Q: What are the target and the starting design?

A: The target is a TetR family transcriptional regulator from Gammaproteobacteria, possibly just one domain, and the binder is a 64-residue minibinder. All structures and binding effects here come from prediction, not laboratory measurement.

Q: Here is the target: MTTQSQESRRIVASLAHRVGPNADSARIAQALATTLQDMDAALAPIIGNQGVVALYRRSLHLCTARHPQFAATCASVPASMDVLALGSVLVEQSDADALLFSEVMLTIFYELLTTLIGPSLTARLLRDVWGPSLSDTPSQEISP

And the starting binder: SSRRERARALMRRNIRKIMRYLDRLAGGGLSERERRRIRRKLEELIEENNEIMVELLEEEEAAQ

Modelled complex:
Amino acid sequence: MTTQSQESRRIVASLAHRVGPNADSARIAQALATTLQDMDAALAPIIGNQGVVALYRRSLHLCTARHPQFAATCASVPASMDVLALGSVLVEQSDADALLFSEVMLTIFYELLTTLIGPSLTARLLRDVWGPSLSDTPSQEISP
Amino acid sequence: SSRRERARALMRRNIRKIMRYLDRLAGGGLSERERRRIRRKLEELIEENNEIMVELLEEEEAAQ
């Protein structure tokens, strides 16, 4: 089933849309922090604050396990869900590394959640996190 | 394992209940008493999901 891969590409596209072309590491860090805060707001009322923290911590761990080039980056990040601290670490990285890390981190987070609750619920719970990034009309409901 | 599958199924069922309760709160037409009752049920379901999430993620780490 390739549906999970398609959803991961939507996540990467949504992040790319938020950052814009040629973004520096500071803008990338802010986009990641905002996205993680949006994910927390969407998920905490469903799986609890500790559930989201556990998902975040496991995602950081898997990021280093699958992509050893990020081991130093992830070691500097607190195990708590402190997205601003994560952003501060990313600002010290190259633009390319900050973007790659952000894409990998969000992809792993989504894949892990999908493994636990299935693709249908994952897509439904996170729809508002990146759904508007693919359409600029939902906030403009003046038209019929 | 069968235990892991049952935990996922329970969590999925709880999530569907939570989403329905959240829709009812957003929809209006509820008394303050009913809203408080729904919020208490939400807290219980969310707490259970919280525990399931932590346990499943610990099991996944052990499988690494």

How do they sit together?

A: The binder uses two helices. The first lays M11, I15 and M19 against a largely hydrophobic patch formed by target I46, L116, I117, L121 and L125. The second runs along the target's 45–48 loop and the following helix, hydrogen bonding through binder N49 and N50 and packing through binder M53 and L57. Each mutation is made in the binder and judged against the parent, the best design so far.

Q: What does N49Y+E60D do to binding?

A: Predicted binding suffers greatly. Binder N49, in the second helix, hydrogen bonds to the backbone of target I46, while E60 only grazes the target. The mutant has no reliable pose. A bulky tyrosine may not fit against the loop, but the two mutations cannot be separated.

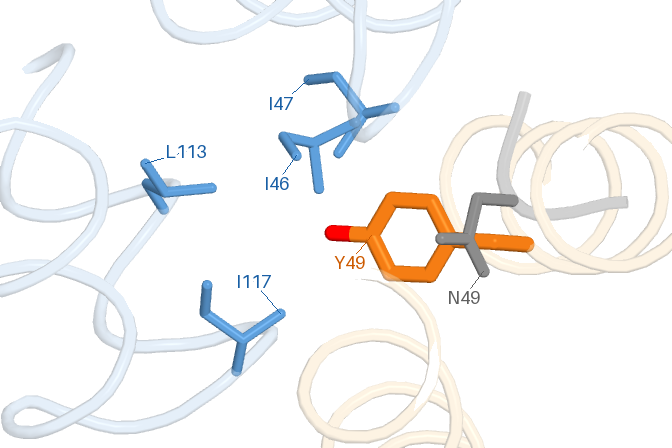
N49Y near target I46 and I47, with the old side chain gray, the new one orange and target residues blue. Throughout, dashed lines are the polar contacts of just the one model drawn; the discussion ignores those that don't recur across predictions.

Q: How does Q64D compare with the parent?

A: It is predicted to bind far more tightly and becomes the parent. At the binder's C-terminus, glutamine hardly reaches target R58, whereas aspartate forms a salt bridge with it and a hydrogen bond to target H61. Binder E60 also settles against that arginine. Complementary charge probably anchors this end.

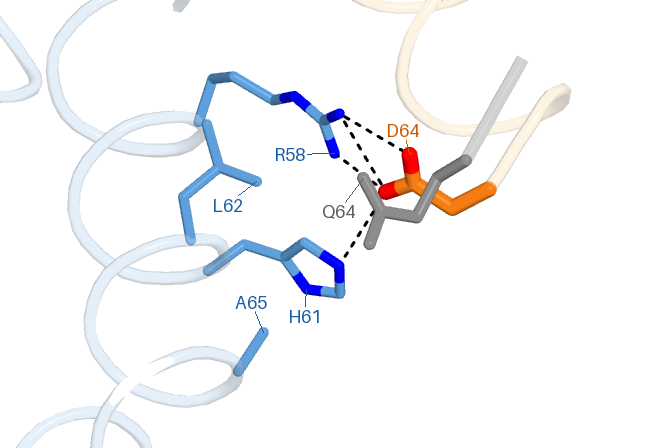
Q64D with target R58 and H61.

Q: Does M19Y make a better binder?

A: No, it is predicted to be about the same, so the parent stays. Tyrosine rests on target R124 and L125 just as methionine does, suggesting that this first-helix position has room for a ring but gains nothing from it.

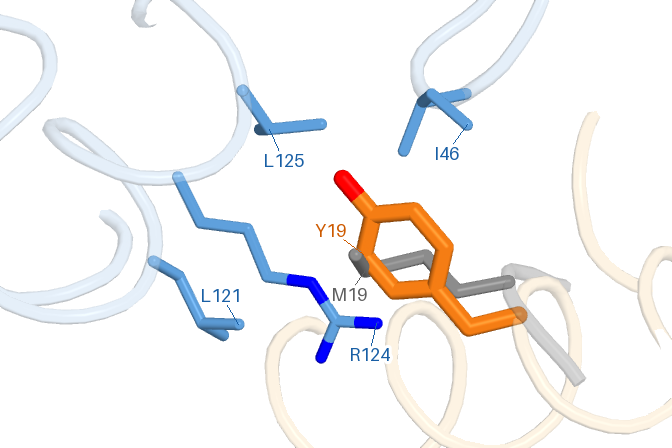
M19Y beside target R124 and L125.

Q: What is the effect of N49T?

A: Modelled binding suffers. Threonine still touches target I47 but loses the hydrogen bond to the target I46 backbone, and neighbouring binder N50 loses its bonds to target I47 and Q50. Asparagine's amide appears to hold a small network in place that the shorter, branched threonine cannot.

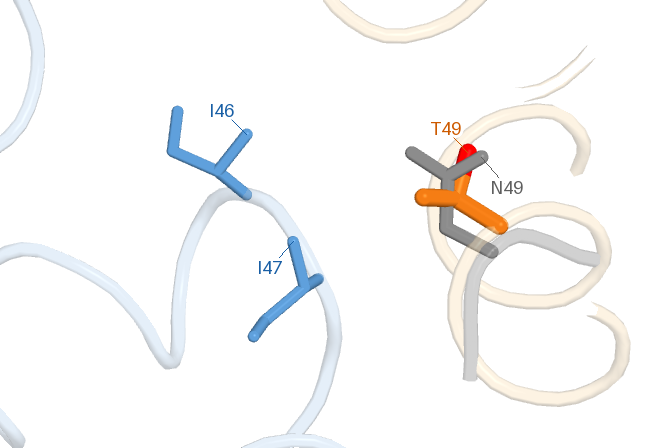
N49T against target I46 and I47.

Q: How does the M19V+A26Y mutant bind?

A: Far more weakly than the parent, by prediction. Valine keeps target R124 but no longer reaches target L125, which methionine and tyrosine both touch. Binder position 26, further along the first helix, makes no steady contact before or after. Lost reach is a plausible cause, though A26Y may contribute.

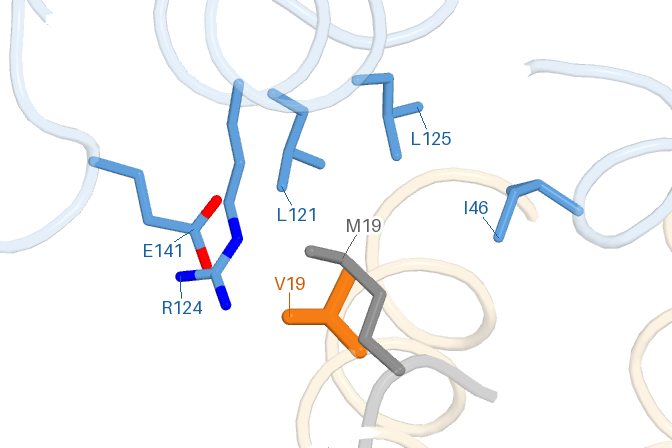
M19V near target R124 and L125.

Q: Is L57H an improvement?

A: No, it is predicted to be much worse. This second-helix leucine nestles among target A54, L55, R58 and L116, and with histidine no dependable pose emerges. A polar ring probably suits that mostly greasy surface poorly.

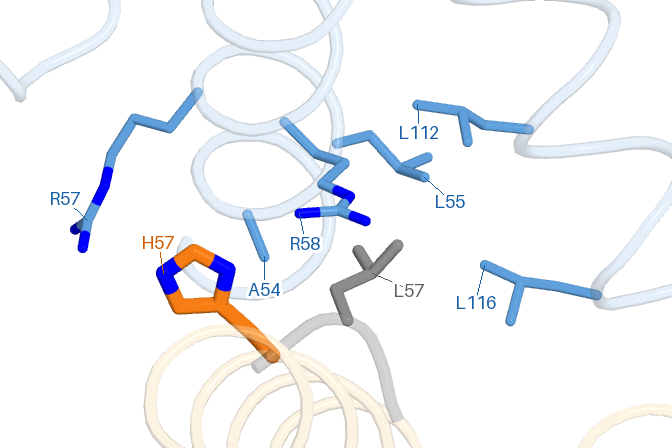
L57H among target A54, L55, R58 and L116.

Q: How does R12Y affect binding?

A: Computed binding suffers. In the first helix, arginine lies across target I117 and L121, while tyrosine keeps only L121. A flexible chain may follow this surface better than a rigid ring.

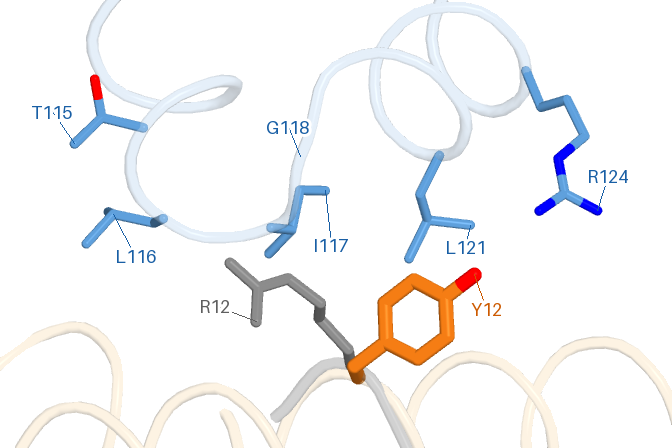
R12Y near target I117 and L121.

Q: How does R8I measure up to the parent?

A: It is expected to bind about as well and is not kept. Both side chains touch target L116 from early in the first helix, so the positive charge seems dispensable. Binder E60 loses its packing on target R58, suggesting that this contact alone matters little.

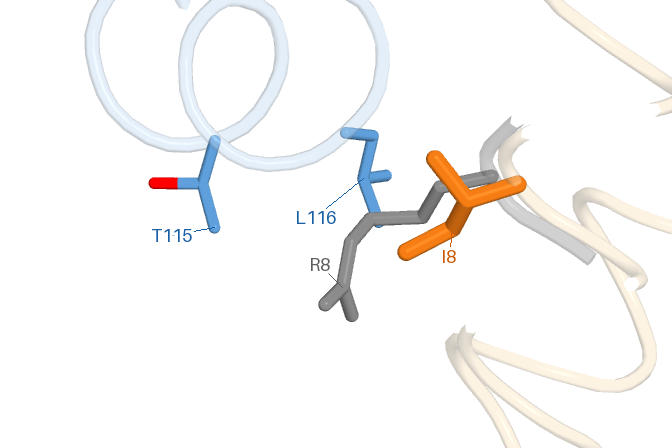
R8I beside target T115 and L116.

Q: Does M53F give a better binder?

A: No, the prediction is far worse. Methionine, in the second helix, fits among target I47, G51, L55 and L116. Phenylalanine keeps all of these and adds target L113, so the contacts do not explain the drop. The ring may be too bulky or stiff for the hollow.

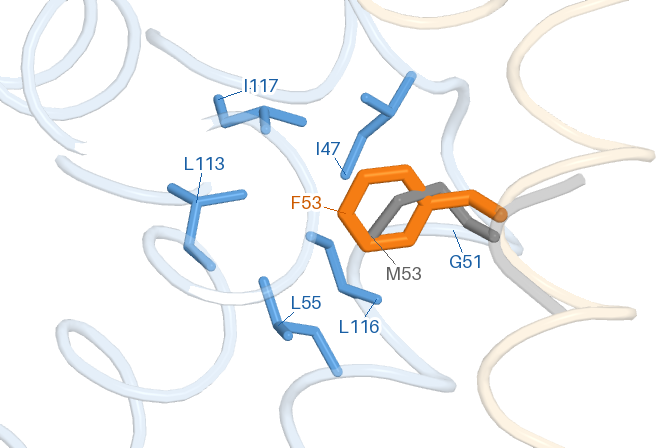
M53F among target I47, G51, L55, L113 and L116.

Q: What does R12Q+N50Q do to binding?

A: Predicted binding improves, and this mutant becomes the parent. Binder Q12 retains the packing on target I117 and L121 without arginine's charge. Binder Q50 keeps its main-chain bond to target I47, and its other hydrogen bonds shift from the backbone of target Q50 and G51 to that of target N49 and Q50. The longer amide may fit better, but neither mutation can be credited alone.

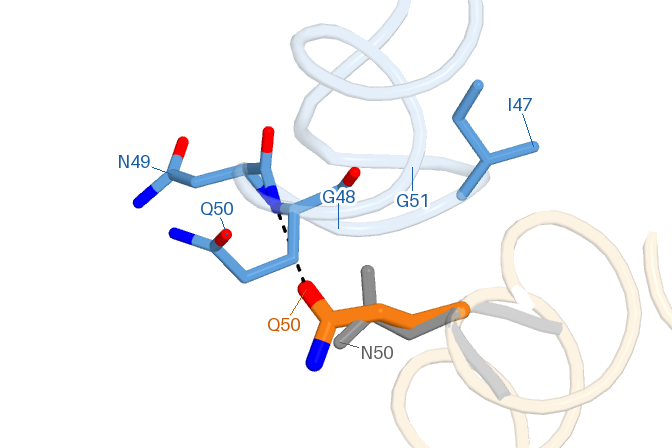
N50Q along target I47, G48, N49, Q50 and G51.

Q: How does L57V bind relative to this parent?

A: Much more weakly, in the model. Valine still touches target A54 and R58 but loses target L55 and L116. Though hydrophobic, it seems too short to bridge the two target helices.

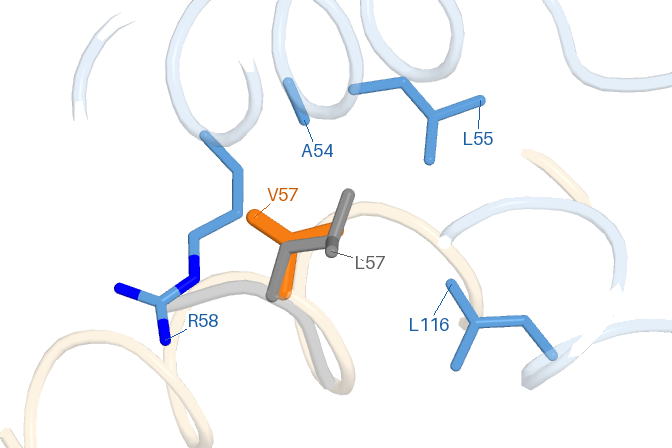
L57V with target A54, L55, R58 and L116.

Q: Is L57F+E60N a better binder?

A: No, it is predicted to be far worse. Phenylalanine keeps leucine's partners, but binder L56 loses target L116 and binder Q12 loses target L121. Asparagine also gives up the salt bridge that the parent's E60 makes with target R58. Either a poorly fitting ring or the missing charge could be responsible.

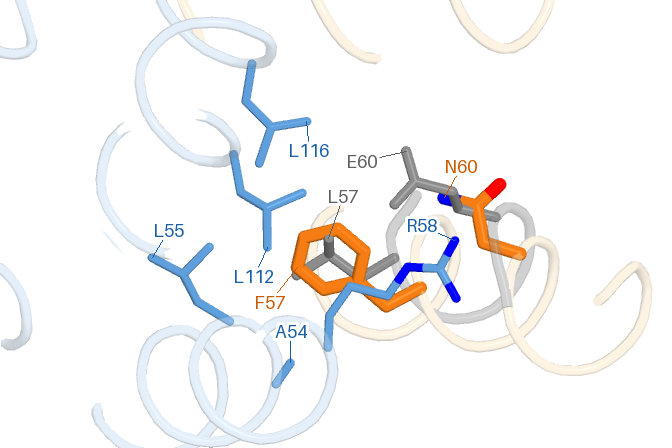
L57F+E60N near target A54, L55, R58 and L116.

Q: What is the effect of L57W?

A: Computed binding suffers severely. Tryptophan touches the same target residues as leucine, and only the contact of binder M11 with target I117 disappears, which hardly explains so large a drop. Taken with the other mutants here, it suggests the site needs leucine's size and shape as well as its hydrophobicity.

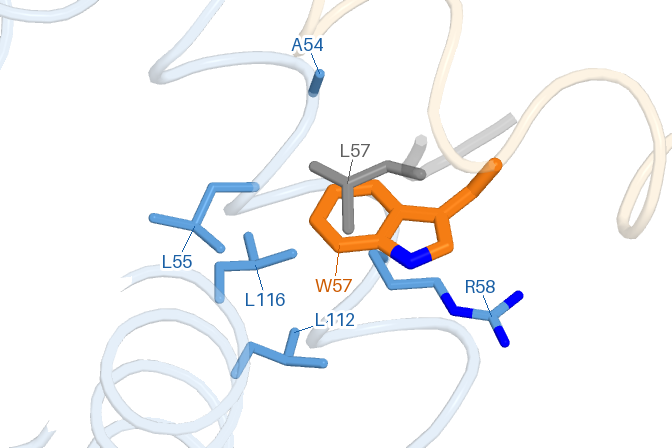
L57W among target A54, L55, R58 and L116.

Q: How does Q50R compare with the parent?

A: It is predicted to bind far more weakly, with no trustworthy pose. The binder's glutamine hydrogen bonds to the target backbone where the loop turns into a helix. Backbone NH groups at a helix's start generally welcome an amide oxygen, so a long, positive arginine may be a poor match.

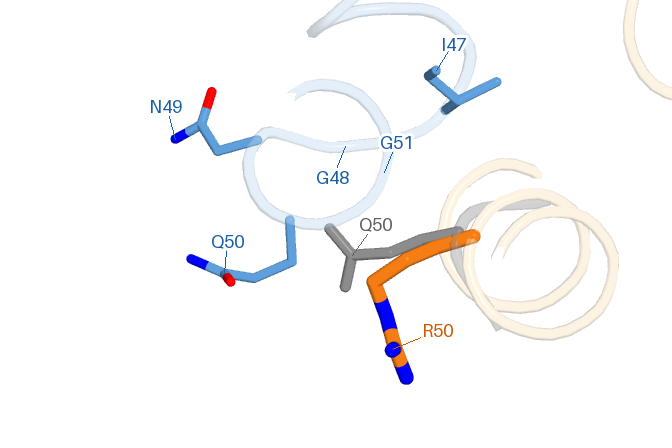
Q50R beside target I47, G48, N49 and Q50.

Q: Does R8E+I46F improve the binder?

A: No, it is expected to be much worse. Glutamate only brushes target L116, on which arginine and isoleucine both pack. In the binder's second helix, F46 keeps target P45 and I46 and adds target G48, while binder R16 loses target L121. Weaker packing at position 8 or crowding of the loop could be the cause, and neither is isolated.

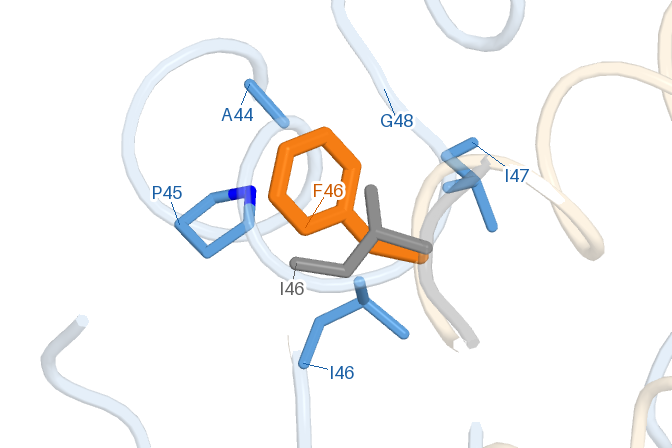
I46F against target P45, I46 and G48.

Q: How does L22K affect binding?

A: Predicted binding improves, and the mutant becomes the parent. This first-helix position lies at the interface's edge, where leucine skims target I46 and lysine skims target P45 and I46. The contacts do not account for the gain, though lysine may suit a partly exposed spot better.

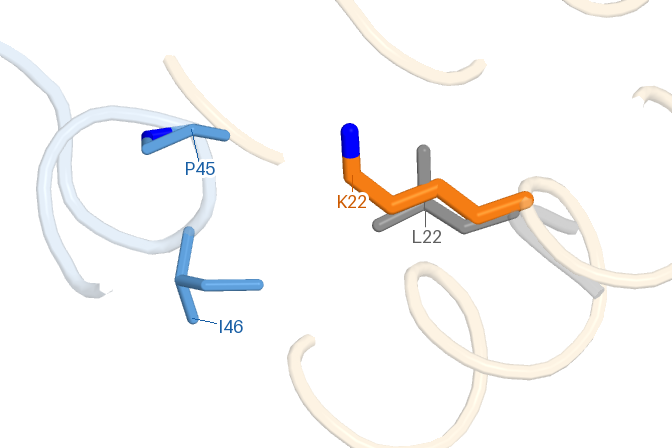
L22K near target P45 and I46.

Q: Which design is best overall?

A: The one carrying R12Q+L22K+N50Q+Q64D. It has a confidently modelled interface and is predicted to bind far better than the start.

Its sequence is: SSRRERARALMQRNIRKIMRYKDRLAGGGLSERERRRIRRKLEELIEENQEIMVELLEEEEAAD

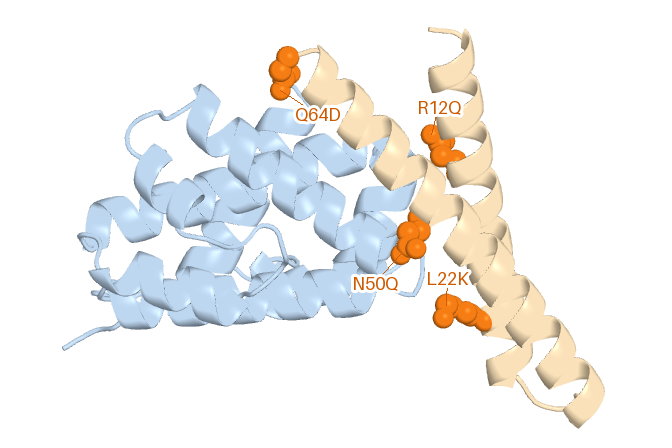
The whole final complex, with the target pale blue, the binder pale orange and side chains that differ from the start as orange spheres.

Q: What does this target want from a binder?

A: The predictions favor a closely fitted hydrophobic core, with binder M53 and L57 against target L55 and L116. Beside it, they favor amides, binder N49 and Q50, bonding to the target backbone in and just after its loop. Near the binder's C-terminus they favor acidic side chains facing target R58, with D64 the clearest gain.

On the binder's first helix, M11 and I15 supply hydrophobic packing throughout, though neither is varied. The predictions favor a flexible side chain at 12, enough reach at 19 to meet target L125, and lysine over leucine at 22, while position 8 accepts arginine or isoleucine. They argue against rings at 12, 53 and 57, valine at 57, threonine at 49 and arginine at 50. Matching shape appears to count for more here than adding bulk.